User: The target is Ubiquitin-fold modifier-conjugating enzyme 1 from Mesangiospermae.

Target sequence: MEGWDPNTKSTLTRIPLLTTKAGPRDGAAWTQRLKEEYKSLIAYTQMNKSNDNDWFRISASNPEGTRWTGKCWYVHNLLKYEFDLQFDIPITYPATAPELELPEIDGKTQKMYRGGKICLTVHFKPLWAKNCPRFGIAHALCLGLAPWLAAEIPILVDSGAIKHKDDAATSAES

Starting minibinder: SLEEYNEELIRMAEDMIREVERRGGGAGPERDALENLAVLAQHARALIAASSGDEEEEEEDRELLDFIRNQMEDYFRDFLQQ

Predicted starting complex, target first:
């Protein structure tokens, strides 16, 4: 796994793999795929809680399970930064990974496309394709979002491009 | 049973949403999250109904219901602390 650190590689091996190759238009197979998605998310969440790093909270926001919303957190210099997290399941899923969005910081880094869609390393898409259909939402968070936050949030905070809620409230004085 | 547990979660979500409405919290991220979890609980009903009933599927379904419960409790607690 070129391009990922040892902690990410170790975490990845502990997230349950998926088996059903189904997207949103595949009827009962999609229902089975969603069940597998929740299994992997639950395992990843439990692992994170046991490590005192419960860094995301997401759920499907429509009955079809194709719109996902929630929050993620990153700790930098002992302060916990919170971001809205959202994404759609693409029609070609799981061949195509979901494009994860952090709309609140749209335009604040070059590692982001329009609409707050995070820009992942060049290694991500080949790895995703090689492992289709075994990777799901939890794997996209583990391989994509977590390393992206670790690379970008410290830079954005240290440069002053984003501020913690407490600091932002204080700075709002005229 | 899993069906009984799922029905309990659906009722719990409905109660939490009514309490939010009673307290005048008809809008906000916690209210929205509780609605999304209620949708997930309804979705889980179909998934559980489709299960074959073997031990592995039953354990997976129970873990899903536990996840829903924990999420509802977290969001409701967040609302109460506002």
């Amino acid at each position: 796994m070129e391009g990922w650190d040892p902690n990410t590689k170790s975490t990845l091996t502990r997230i349950p793999l998926l088996t059903t190759k189904a997207g949103p238009r595949d009827g009962a197979a999609w229902t089975q795929r969603l069940k597998e998605e929740y299994k992997s998310l639950i395992a990843y969440t439990q692992m994170n809680k046991s490590n005192d790093n419960d860094w995301f909270r997401i759920s499907a926001s429509n009955p079809e399970g194709t719109r996902w919303t929630g929050k993620c957190w990153y700790v930098h210099n002992l302060l916990k930064y919170e971001f809205d997290l959202q994404f759609d399941i693409p029609i070609t899923y799981p061949a195509t990974a979901p494009e994860l969005e952090l709309p609140e910081i749209d335009g604040k880094t070059q590692k982001m496309y329009r609409g707050g869609k995070i820009c992942l390393t060049v290694h991500f898409k080949p790895l995703w394709a090689k492992n289709c259909p075994r990777f799901g939402i939890a794997h996209a968070l583990c391989l994509g979002l977590a390393p992206w936050l670790a690379a970008e949030i410290p830079i954005l905070v240290d440069s002053g491009a984003i501020k913690h809620k407490d600091d932002a409230a204080t700075s709002a004085e005229s | 049973s899993l069906e009984e547990y799922n029905e309990e979660l659906i009722r719990m979500a409905e109660d939490m949403i009514r309490e939010v409405e009673r307290r005048g919290g008809g809008a906000g991220p916690e209210r929205d999250a509780l609605e999304n979890l209620a949708v997930l609980a309804q979705h889980a009903r179909a998934l559980i109904a489709a299960s074959s009933g073997d031990e592995e599927e039953e354990e997976e379904d129970r873990e899903l219901l536990d996840f829903i419960r924990n999420q509802m409790e977290d969001y409701f607690r967040d609302f109460l602390q506002q």

Reply: All structures and binding outcomes here are computational predictions, and none has been measured.

User: Do H43V and L64F together leave the target bound more firmly?

Reply: No, much less firmly, the predictions say. In helix 2, the binder's His43 hydrogen-bonds to the backbone of target Pro63, which valine's side chain cannot do. In helix 3, Leu64 packs against target Tyr38. The variant has no reliable pose, and either substitution could be responsible.

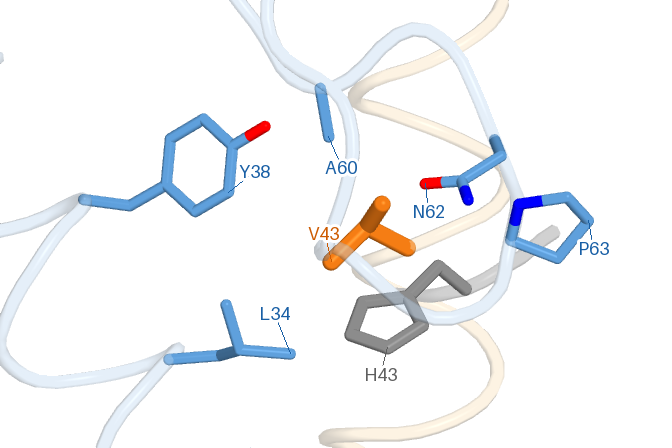
H43V near target Tyr38, Asn62 and Pro63, with the old side chain gray, the new one orange and target residues blue. These views use one predicted model apiece and draw its polar contacts as dashes; the description keeps to bonds found in a majority of the models.

User: What is your verdict on N36K, H43S and L64P: help, hindrance or neither?

Reply: A large predicted hindrance. The binder's Asn36 rests against target Ser61, and lysine adds length and charge there. Serine may be too short to reach target Pro63, while proline tends to break helices. Their effects cannot be separated.

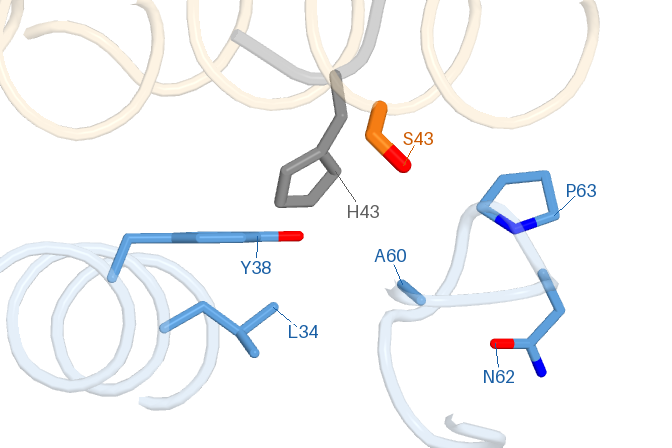
H43S near target Tyr38, Asn62 and Pro63.

User: Does L64E make the association less stable?

Reply: Yes, far less stable in the model, with no dependable pose. Glutamate puts a charge where leucine lies against target Tyr38, suggesting that this spot needs a nonpolar side chain.

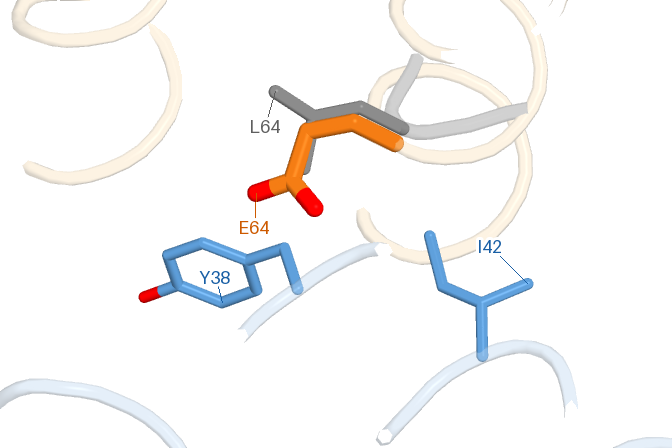
L64E laid onto the earlier pose, beside target Tyr38 and Ile42.

User: Gain, loss or no change from D61E, L64Q and D74I?

Reply: A large predicted loss. The binder's Asp61 forms a salt bridge with target Lys35, while Asp74 only grazes target Lys49 and Arg57. Glutamate keeps the charge at 61, and isoleucine removes it at 74. Polar glutamine at 64 is a plausible culprit, though it is not isolated.

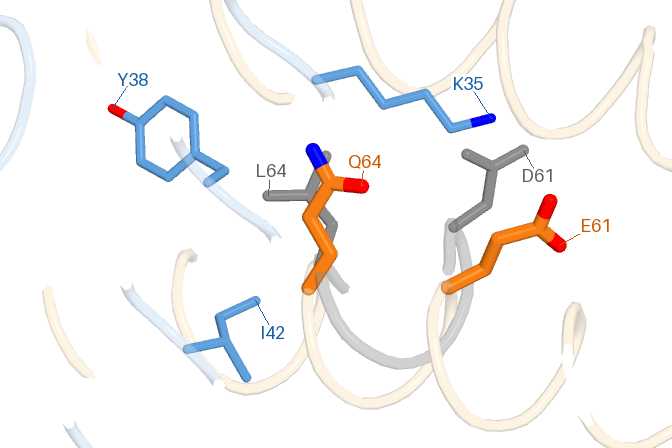
L64Q and D61E with target Lys35, Tyr38 and Ile42.

User: How does E57R alter the interaction?

Reply: It is predicted to be greatly diminished. The binder's Glu57, in helix 3, only brushes target Lys35, but reversing its charge may create repulsion with that lysine.

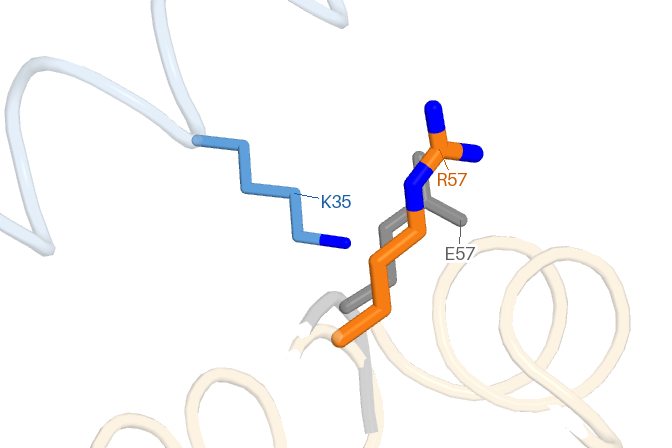
E57R beside target Lys35.

User: Does D78A hold the target more firmly than the running best does?

Reply: No, less firmly, as modelled. The binder's Asp78, late in helix 3, forms a salt bridge with target Arg57. Alanine cannot supply that charge, which probably explains the setback.

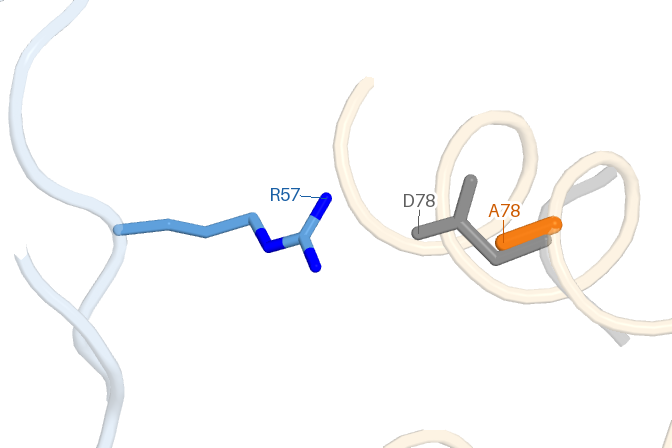
D78A laid onto the earlier pose, beside target Arg57.

User: Are D61A, D74Q and Y75F a help, a hindrance or neither?

Reply: A major hindrance, by prediction. Alanine removes the acid that pairs with target Lys35, and glutamine neutralizes position 74. Phenylalanine keeps the ring of binder Tyr75, which lies against target Arg57, but lacks the hydroxyl that hydrogen-bonds to it. Any of these could contribute.

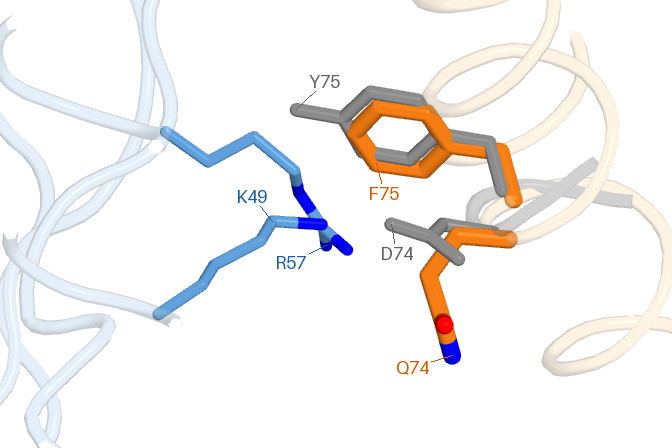
Y75F and D74Q laid onto the earlier pose, near target Lys49 and Arg57.

User: Does S51W destabilize the association?

Reply: Yes, it is expected to become less stable. The binder's Ser51, in the loop after helix 2, hydrogen-bonds to target Lys35. Tryptophan may forfeit that bond or crowd the site, though no pose is trustworthy enough to tell.

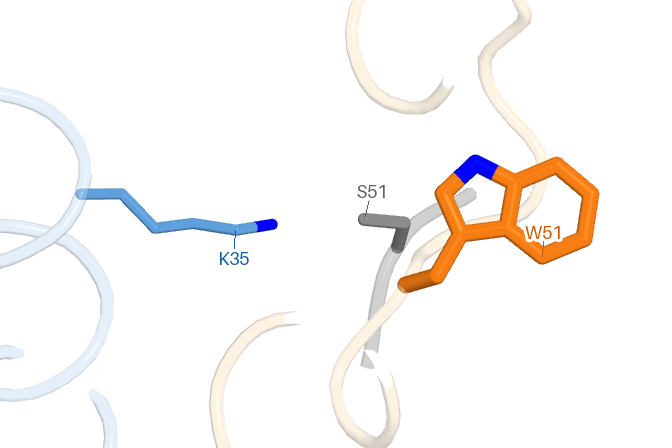
S51W beside target Lys35.

User: Gain, loss or no change from E63M?

Reply: A predicted loss. The binder's Glu63, in helix 3, makes only glancing contact with target Ile42. Methionine might seem a suitable neighbor for isoleucine, and the contacts do not explain the result.

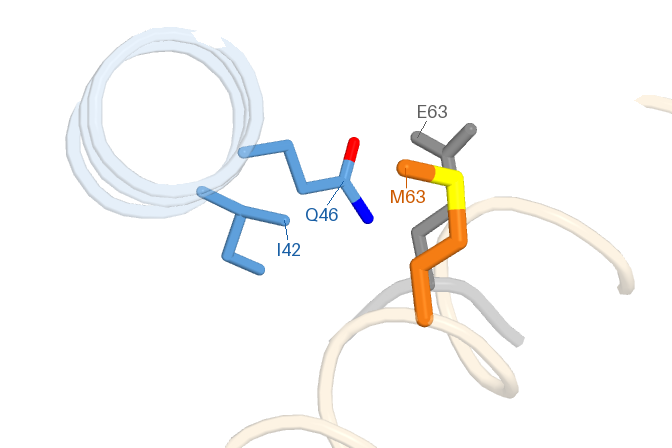
E63M near target Ile42 and Gln46.

User: How do N36H, D74E and D78E alter the interaction?

Reply: It is greatly enhanced in the predictions, and this becomes the running best. Where Asn36 simply rested on target Ser61, His36 packs against target Ser59 and hydrogen-bonds to Ser59, Thr69 and the Ala60 backbone. Its ring can both donate and accept hydrogen bonds, which suits this polar patch of strand.

The longer Glu74 forms a salt bridge with target Lys49, although it also approaches the like-charged target Asp54. Glu78 keeps the bridge to target Arg57. This round alone cannot divide the credit.

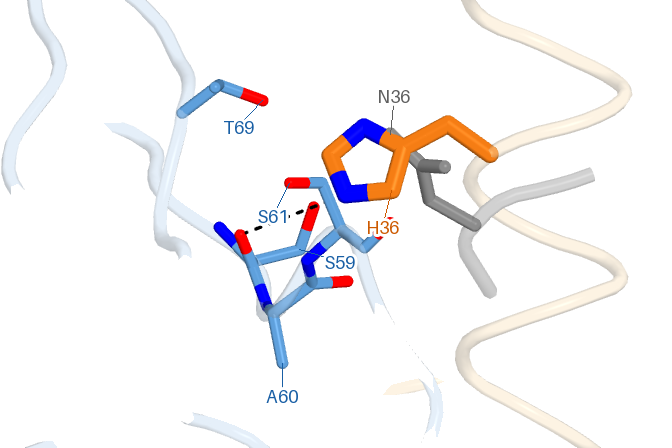
N36H with target Ser59, Ala60, Ser61 and Thr69.

User: Do H36N, E57Y and E63W bind the target more firmly than the new running best?

Reply: No, the computed binding is much weaker. Asparagine replaces the well-connected histidine, and tyrosine removes the charge of binder Glu57, which now pairs with target Lys35. Tryptophan adds bulk near target Ile42. No convincing pose remains to show which matters most.

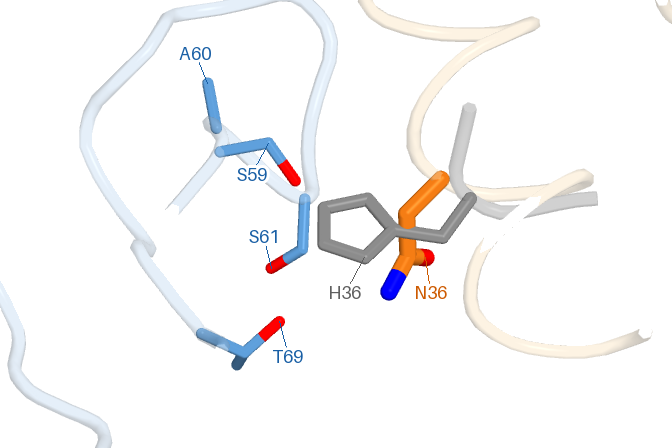
H36N laid onto the earlier pose, near target Ser59, Ala60, Ser61 and Thr69.

User: What is your verdict on H36L?

Reply: A large predicted hindrance. Leucine offers bulk but none of histidine's side-chain hydrogen bonds to target Ser59, Ala60 and Thr69. As the only change, it suggests that this site depends on polar bonding.

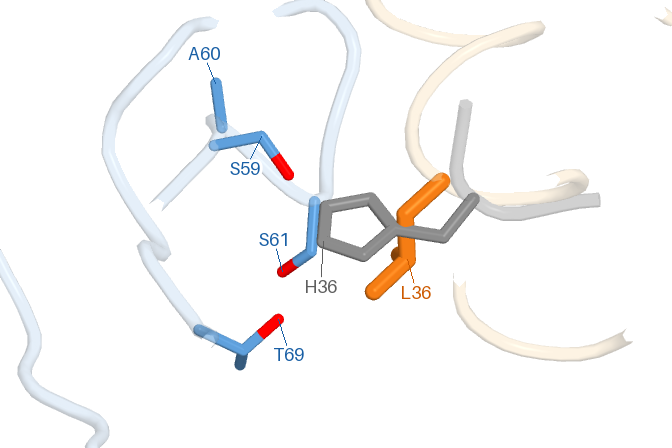
H36L laid onto the earlier pose, near target Ser59, Ala60, Ser61 and Thr69.

User: Does L37I make the association less stable?

Reply: No, it is modelled as more stable, and Ile37 is carried forward. Neither side chain at this helix 2 position touches the target consistently, so the contacts give no explanation. An indirect effect on neighboring His36 is possible.

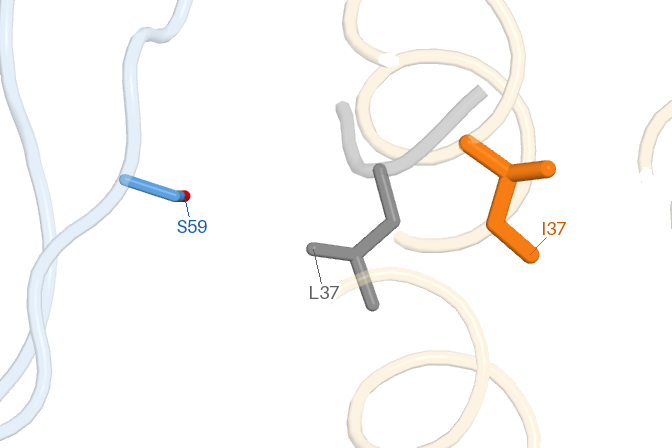
L37I shown with target Ser59.

User: Gain, loss or no change from L47F and E78D?

Reply: A predicted gain, and both join the running best. In helix 2, the binder's Leu47 packs against target Leu34 and Tyr38. Phe47 keeps those contacts and a backbone hydrogen bond with target Lys35, while extending its packing to Thr31 and Lys35. The restored Asp78 still pairs with target Arg57, though binder His43 loses its hydrogen bond and packing with target Tyr38. The broader ring plausibly covers the target helix better, but its effect is not isolated.

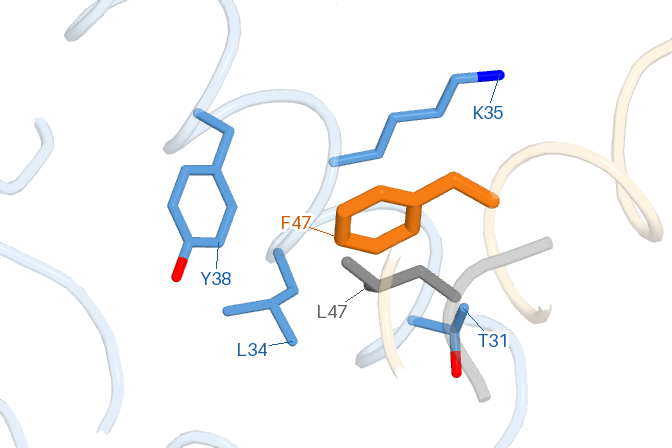
L47F with target Thr31, Leu34, Lys35 and Tyr38.

User: How do V39A, Q42Y and Y75H alter the interaction?

Reply: It is predicted to be diminished. The binder's Val39, in helix 2, packs along target Ala60, Ser61, Asn62 and Pro63, whereas alanine only skims Ser59 and Ala60. Binder Gln42 grazes target Pro63, and tyrosine finds no lasting contact. His75 gives up Tyr75's packing on target Arg57 and its hydrogen bond to Ser59.

The pose shifts, with binder Ala33 and His36 meeting target Arg57 and His43 bonding to the target Asn62 backbone. His36 loses its hold on target Ala60, Ser61 and Thr69.

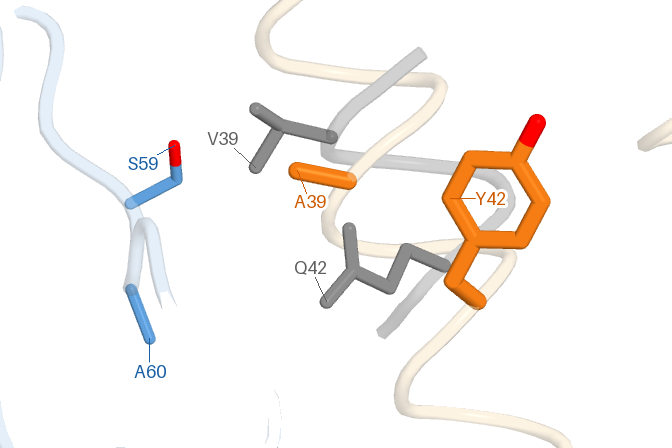
V39A and Q42Y near target Ser59 and Ala60, with the old binder laid onto the new pose.

User: Do V39A and Q42Y alone bind the target more firmly than the running best?

Reply: No, far less firmly in the model. The pose shifts similarly, and His36 loses the same contacts, so Y75H is not needed for that disruption and even seems to soften the loss. Valine's bulk may keep helix 2 seated, but Q42Y could also be responsible.

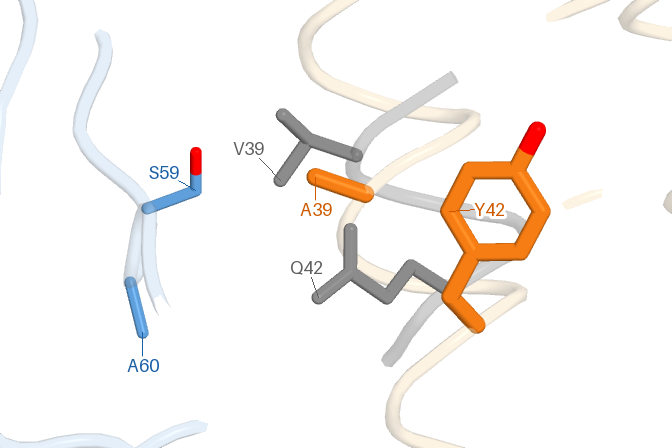
V39A and Q42Y beside target Ser59 and Ala60, with the old binder superimposed on the new pose.

User: Which design is best overall, and what does this target want?

Reply: The best carries N36H, L37I, L47F and D74E, and is predicted to bind far better than the start.

Its sequence: SLEEYNEELIRMAEDMIREVERRGGGAGPERDALEHIAVLAQHARAFIAASSGDEEEEEEDRELLDFIRNQMEEYFRDFLQQ

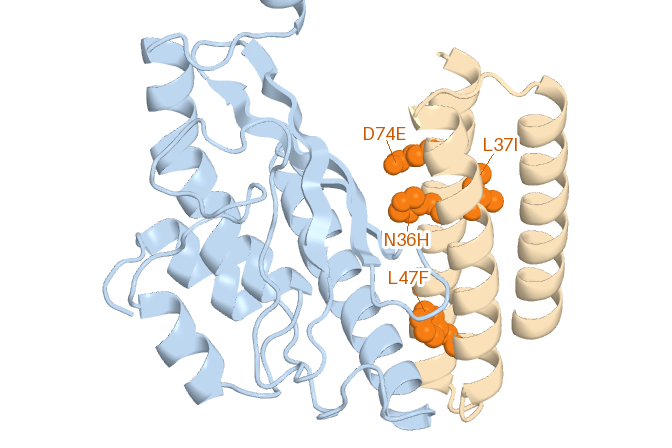
The final complex, with the target pale blue, the binder pale orange and side chains that differ from the start as orange spheres.

On binder helix 2, the predictions favor histidine at 36 for hydrogen bonds to target Ser59, Ala60 and Thr69, with isoleucine beside it at 37. Val39 and His43 meet the target loop around Pro63. Nonpolar Phe47, along with Leu64 and Phe67 from helix 3, covers the target helix around Tyr38.

They also favor acids along helix 3. The binder's Glu57 and Asp61 pair with target Lys35, Glu60 with Lys39, and both Glu74 and Asp78 with Arg57 in the final model. Binder Tyr75 packs against that arginine and hydrogen-bonds to target Ser59, while Gln71 bonds to the target Ile58 backbone.

In the binder, the predictions argue against leucine at 36, tryptophan at 51, a positive charge at 57, methionine at 63, an acid at 64, removing the acid at 78, and combining Ala39 with Tyr42.